# A two-helix minibinder for a B12-binding domain

A phenylalanine sits on a helix of our target, a B12-binding domain-containing protein, where side chains from both helices of a 69-residue minibinder gather around it. The surrounding site mixes hydrophobic patches with charged residues.

Target sequence: MGKRFADSEYFIADLVYSSEILKVITDMVKPRLAKAAEVKSLGKVVMGTVAGDIHDIGKDIVVFMLDVNGFEVYDLGVDVPAQKFVDKIKESGAPIVGLSGFLTLAYDSMKQTVEAIKNAGLRDRVKIMIGGGQITEEIKKYTGADAYGKDAMVGVSLAKKWSGTG

Starting binder: HVFSEERKRAIREMLMRMAMKLIVIFARRIHQIQRDGSLSEEEKRRRREEVNRAKRKLLHRYISLIRQL

Backbone model:
Amino acid sequence: MGKRFADSEYFIADLVYSSEILKVITDMVKPRLAKAAEVKSLGKVVMGTVAGDIHDIGKDIVVFMLDVNGFEVYDLGVDVPAQKFVDKIKESGAPIVGLSGFLTLAYDSMKQTVEAIKNAGLRDRVKIMIGGGQITEEIKKYTGADAYGKDAMVGVSLAKKWSGTG
Amino acid sequence: HVFSEERKRAIREMLMRMAMKLIVIFARRIHQIQRDGSLSEEEKRRRREEVNRAKRKLLHRYISLIRQL
């Protein structure tokens, strides 16, 4: 059996186990939950890994953490052109933008994305956080972002601060 | 019998750990597809789209339950 076939078999098995475990937990938990109260959205966030970068694990963890904390996240994926960020901000009205990038070249793409948002007249309507790799205060200043974070918890904290929920 | 806050927190933490492991598993599958020299670029894109669709569906189920805890 080839490595590609074995890898696909392991992937499918992992999905089946995760889904079955989730079903068992759901069945155990659901009868003991109070009637669901309407959960108020903390706000909208546009997230993406900038053009020229395809790293998705860190971005996906941040998206997941924002989702579980009550944010409505518009995940643009990876290798995202600056214009796609602009278009989604206009479409969604999101006041928070997260730019992910791991490669050194991603910092130029972050700068270009921040500039595109400014050139579209949106800069004053959004707060922009950047994350990934070796991001520093100097890189934040270079890109023109409002803040940076080294991990998903910092990203969630920034979003909560900017949404006015702490 | 209603779950205590301590029990709910433990279940939430377990679900979060499981979801984070899934994120890694999905990313590994995406990279396997990207590196598969026997696939055309169009076939790679189609298979990555299938993986991303499965990712969104399964993670949505985890997020939905976690939010209720």

The structures and outcomes described here are a model's predictions, plausible but untested by experiment. Each step makes one or two substitutions in the running best, initially the starting binder. Residues belong to the binder unless labelled as the target's.

## Around target F64 and the interface edges

In step 1, M16→Y with I23→W makes predicted binding much weaker. Both sit on the binder's first helix, where M16 rests against target F64 and M65, and I23 against target D60, I61 and F64. The variant cannot be placed reliably, so crowding by the two larger rings is only an inference.

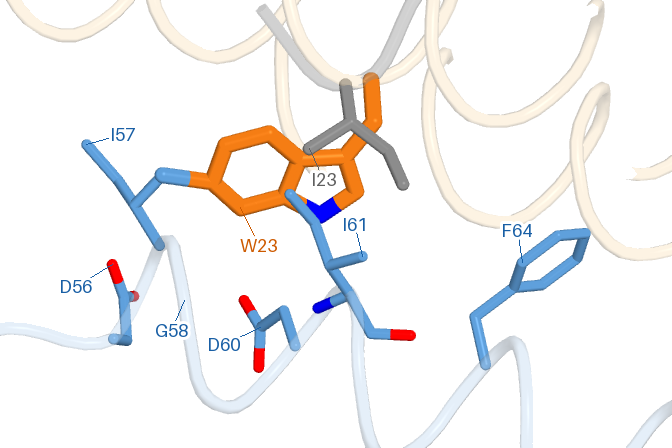
I23→W beside target D60, I61 and F64, with the old side chain gray, the new one orange and target residues blue. Here and below, any dashes link polar atoms that lie close in one sampled model; only those that persist from model to model count as bonds in the text.

Step 2, D36→W with I63→W, likely makes a much looser binder than the running best, according to the model. Loop residue D36 gives up the charge that pairs with target R4, while I63, on the second helix, grows bulkier beside target F64, D67 and V68. Either could be costly, and no dependable complex emerges.

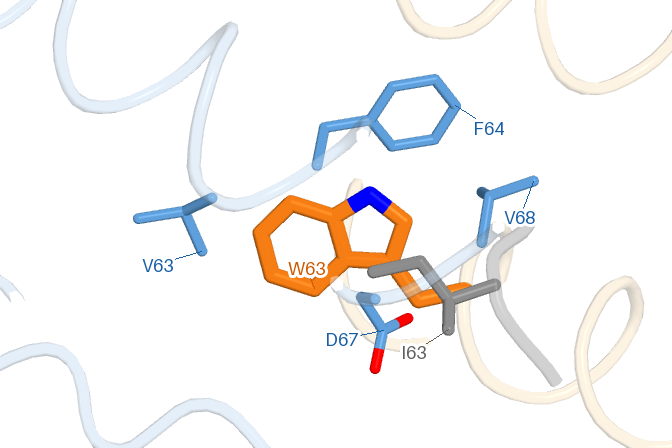
I63→W next to target F64, D67 and V68.

Should I11→V be made, as in step 3, predicted recognition of the target will continue about unaltered. On the first helix, I11 leans on target V29, whereas the shorter valine only grazes target I25 and V29. Meanwhile K8 replaces Q68 against target L33. This spot seems to tolerate trimming, but the running best keeps I11.

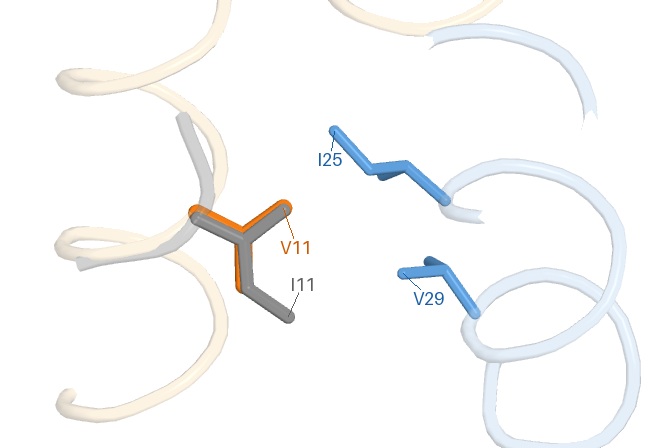
I11→V near target I25 and V29.

Step 4 pairs D36→E with I66→T and makes computed binding much weaker, leaving the bound arrangement uncertain. Glutamate keeps the charge facing target R4 but lengthens its reach. Threonine puts a hydroxyl where the second helix meets hydrophobic target F64 and V68, a plausible mismatch that is not tested alone.

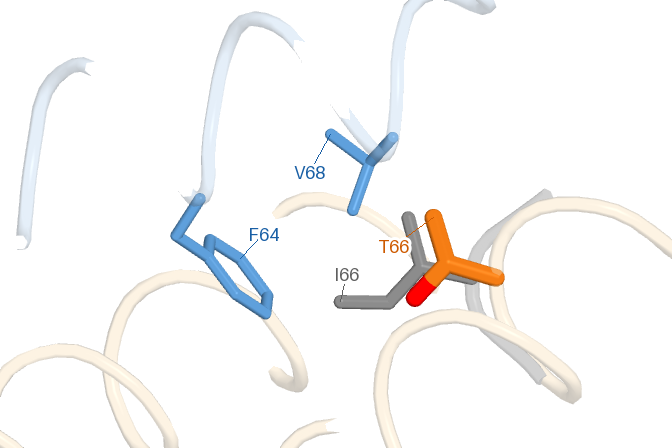
I66→T beside target F64 and V68.

Step 5, M16→Y alone, is expected to give a looser binder than the running best. Tyrosine still touches target F64 and M65 and adds target V68. M20 reaches target I61, but I23 loses target F64, suggesting that flexible methionine accommodates its neighbours better than a rigid ring. The larger loss in step 1 implies that W23 adds a penalty there.

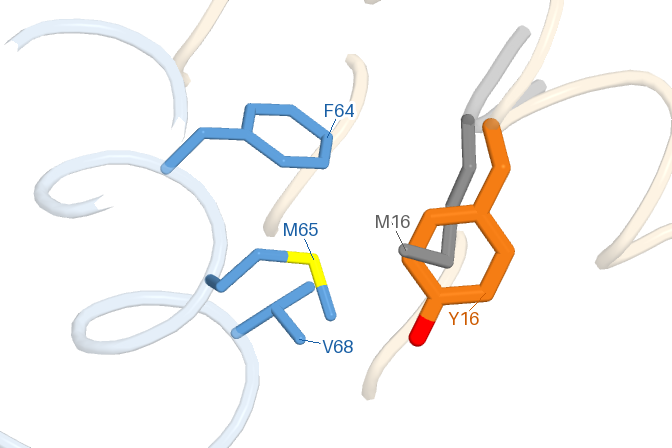
M16→Y with target F64, M65 and V68.

With Q32→R and I63→Y in step 6, modelled recognition deteriorates sharply. Q32, late in the first helix, originally lies against target D7, where arginine might seem welcome. But position 63 again receives a large ring beside target F64, and again no trustworthy placement results. Crowding is a reasonable suspicion, though neither substitution is isolated.

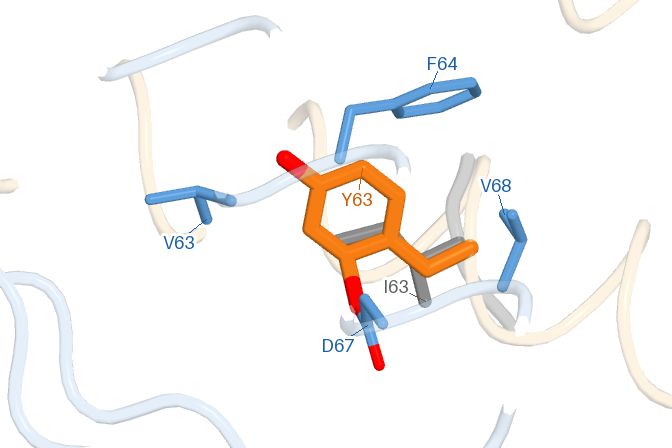
I63→Y alongside target F64, D67 and V68.

## Target I57 and the polar contacts

In step 7, A27→R makes predicted binding weaker. This first-helix position touches target I57 with either side chain, and neighbouring R28 even gains a salt bridge to target D14. The contacts do not explain the loss.

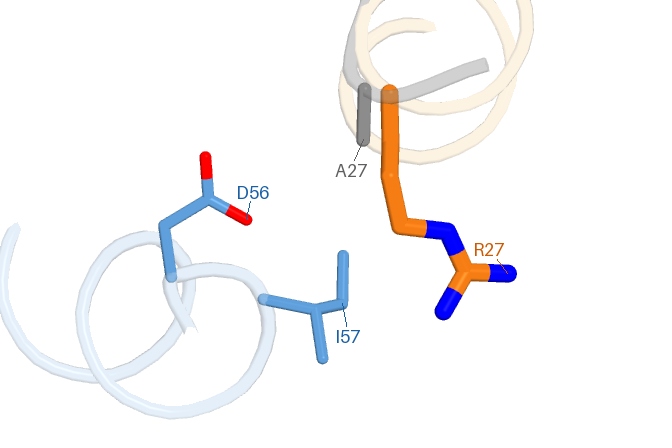
A27→R near target D56 and I57.

Step 8, K55→H with R67→Y, is expected to make a much looser binder. On the second helix, K55 forms a salt bridge with target D60, while R67 hydrogen-bonds to the backbone of target D67 and F71. Mostly neutral histidine and tyrosine probably reproduce those interactions poorly, although the new geometry is too uncertain to read.

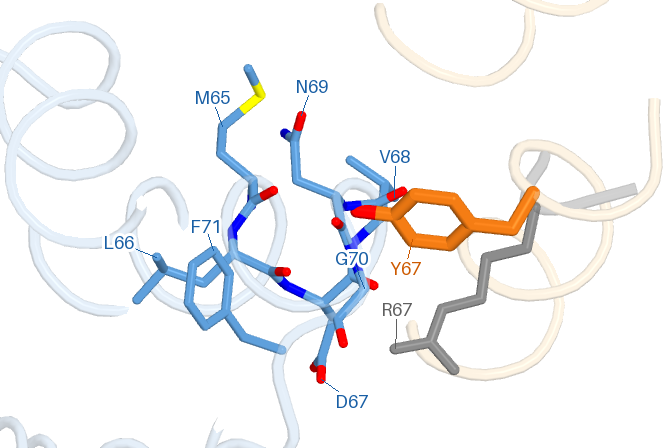
R67→Y near target D67, V68 and F71, with the variant overlaid on the earlier design's pose.

Should R61→N and R67→A be made, as in step 9, predicted recognition will deteriorate greatly. R61, also on the second helix, hydrogen-bonds to target S19 and lies against target L22. Asparagine has less reach, and alanine cannot supply R67's side-chain hydrogen bonds. Those losses may be why the model finds no convincing complex.

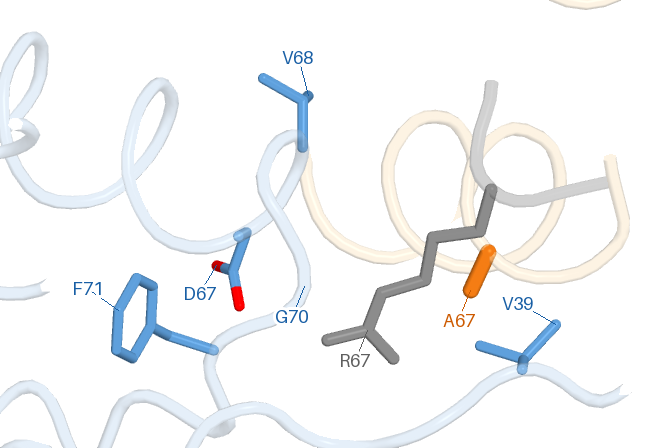
R67→A beside target D67, V68, G70 and F71.

## The N-terminal loop and the central helix faces

In step 10, V2→L with F3→L makes predicted binding stronger, and both enter the running best. In the binder's opening loop, V2 only brushes target R32, but L2 settles against target R32, L33 and A34. L3 keeps phenylalanine's contacts with target V29 and R32 and adds a backbone-to-backbone hydrogen bond to the latter. The pair appears to seat the loop better, although Q68 loses target L33.

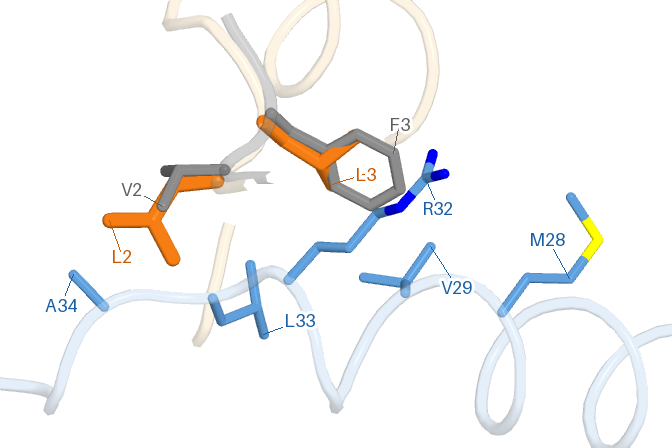
V2→L and F3→L with target V29, R32, L33 and A34.

Step 11, L3→V with I23→M, gives a much looser binder than the running best in the model, with no reliable placement. Valine shortens the loop side chain facing target V29 and R32, while methionine replaces a compact, branched shape beside target I61 and F64. Staying hydrophobic is apparently not enough for at least one position.

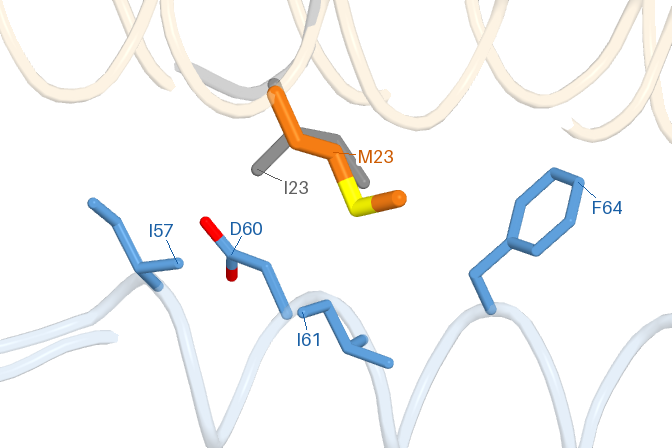
I23→M among target I57, D60, I61 and F64.

With A27→S and I63→A in step 12, predicted recognition improves greatly, and both are carried forward. S27 stays against target I57 and adds a hydrogen bond to target D56, whose carboxylate suits a hydroxyl. A63, though smaller, still touches target F64, D67 and V68.

Along the first helix, M20 gains target I61, H31 gains target I54, and I23 trades target F64 for target I57. Less bulk and a new polar contact may let the binder settle differently, but the credit belongs to the pair.

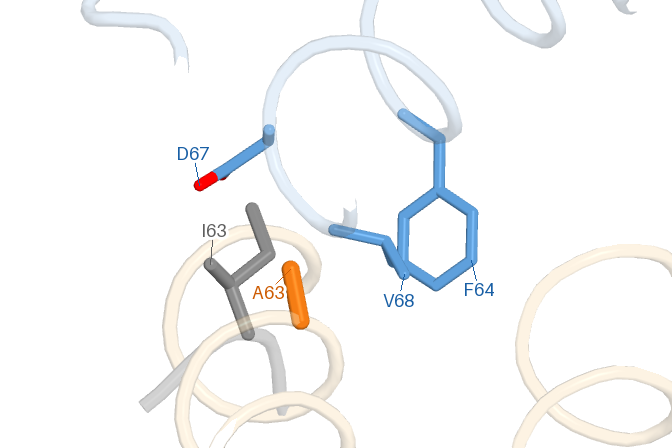
I63→A facing target F64, D67 and V68.

In step 13, R61→Q with A63→F makes computed binding much weaker. Q61 loses the hydrogen bond to target S19 and scarcely reaches target L22. F63 touches target F64 and D67 but no longer target V68. Although Y62 gains packing against target S18, the binder's M16, I23 and L59 lose target M65, I61 and F64, respectively. Perhaps the ring props the interface apart.

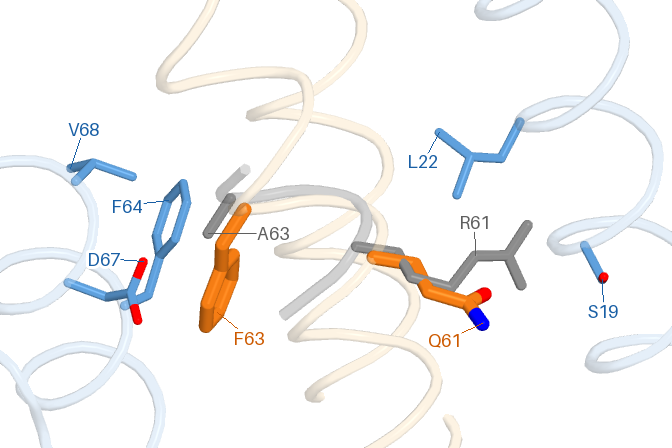
R61→Q and A63→F with target S19, L22, F64, D67 and V68.

## The middle of the second helix

Step 14, H60→R, is expected to leave the binder neither tighter nor looser. Histidine's hydrogen bond to target D67 gives way to one from arginine to the backbone of target V73. It looks like an even exchange, and H60 stays.

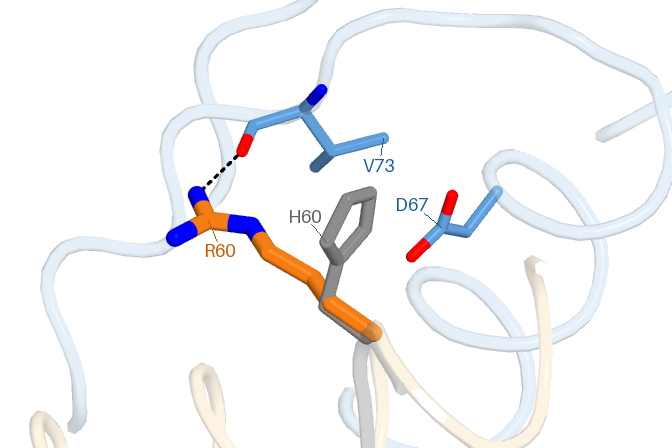
H60→R near target D67 and V73.

Should V24→Y and L59→W be made, as in step 15, modelled recognition will deteriorate. On the first helix, V24 has no consistent partner, while tyrosine reaches target I57. Tryptophan keeps L59's contact with target F64 and adds target D60 and V63. These added contacts do not account for the decline, though fitting two large rings may carry a cost.

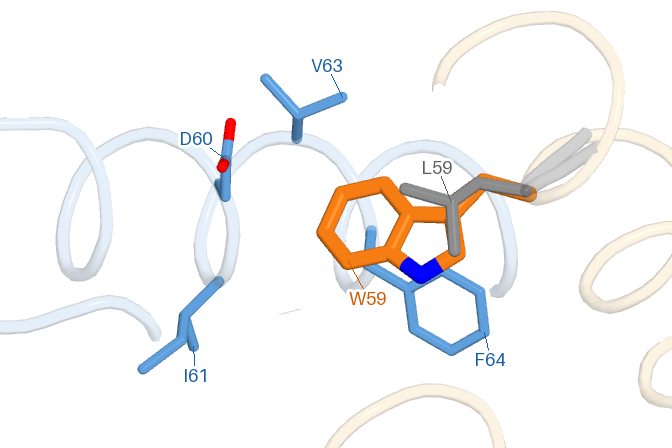
L59→W beside target D60, V63 and F64.

In step 16, R56→V makes predicted binding stronger and joins the running best. Valine gives up arginine's hydrogen bond to the backbone of target D75 but still rests against that strand residue. Farther along, R67 gains contact with target G70 and a hydrogen bond to the backbone of target F71. A compact side chain may let this helix lie more favorably.

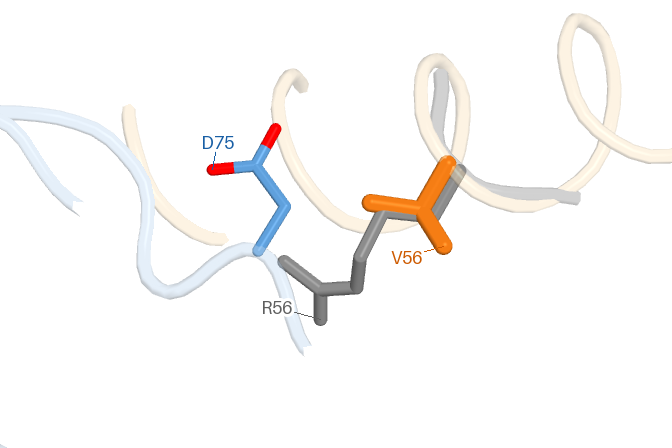
R56→V next to target D75.

## The C-terminal end and its neighbours

Step 17, K8→W with Q68→Y, is predicted to make a looser binder than the running best. Both original residues, one on each helix, just skim target L33. W8 now meets target V29 and R32, while Y68 touches target L33 and A36 and hydrogen-bonds to the backbone of target R32. Y62 also gains a hydrogen bond to target S18. However, L2 loses target R32 and A34, and L3 loses target V29, suggesting that the rings compete with the opening loop.

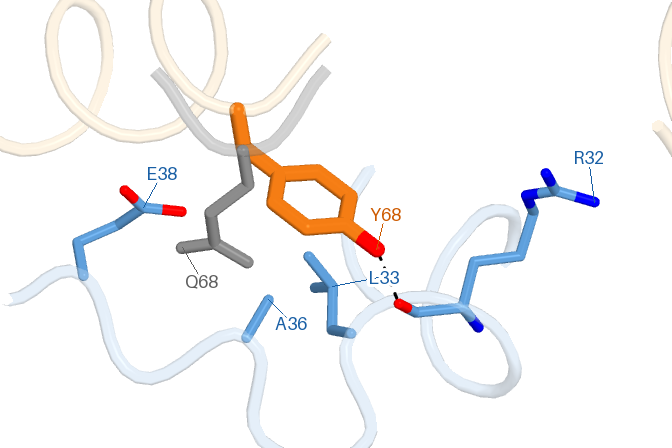
Q68→Y with target R32, L33 and A36.

In step 18, M16→V with L69→W makes modelled binding weaker. V16 loses target M65 and hardly reaches target F64. At the binder's tip, W69 keeps target V29 and adds target M28. The opening loop again suffers, possibly from crowding: L2 loses target A34, and L3 loses both target V29 and its backbone bond to target R32.

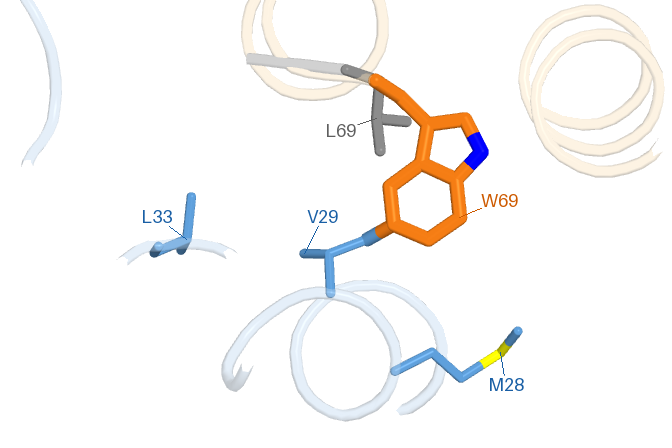
L69→W near target M28, V29 and L33.

With Y62→F in step 19, predicted recognition continues essentially unaltered. The second-helix ring still lies against target L22 and F64, but the hydrogen bond to the backbone of target S18 disappears. The hydroxyl seems dispensable, though the running best retains Y62.

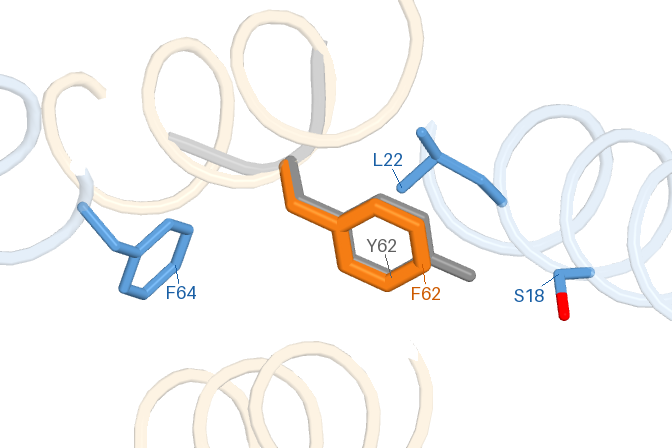
Y62→F among target S18, L22 and F64.

## The whole interface

The best design overall carries V2→L, F3→L, A27→S, R56→V and I63→A, and is predicted to bind much more strongly than the start.

Its sequence: HLLSEERKRAIREMLMRMAMKLIVIFSRRIHQIQRDGSLSEEEKRRRREEVNRAKVKLLHRYASLIRQL

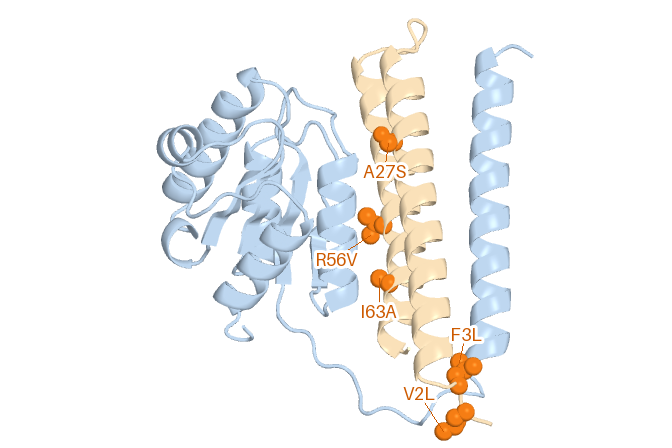
The final complex, with the target pale blue, the binder pale orange and side chains that differ from the start as orange spheres.

The predictions favor moderately sized hydrophobic side chains around target I61, F64 and V68, supplied by M16, M20, I23, L59 and I66, with either tyrosine or phenylalanine at 62. They favor a small alanine at 63 together with serine at 27, whose hydroxyl meets target D56. Valine at 56 suits the target's strand, and paired leucines at 2 and 3 suit the patch around target R32 and L33.

The favored design also keeps D36 opposite target R4, K55 opposite target D60, and the long hydrogen-bond donors R61 and R67, although these are only tested in paired substitutions. Positions 11 and 60 tolerate the alternatives tried.

The model mainly discourages added bulk. Tyrosine at 16, arginine at 27, every pair with an aromatic ring at 63, and the pairs placing large rings near the opening loop all weaken predicted binding. On this target, an extra contact seems worth little if it unsettles those already in place.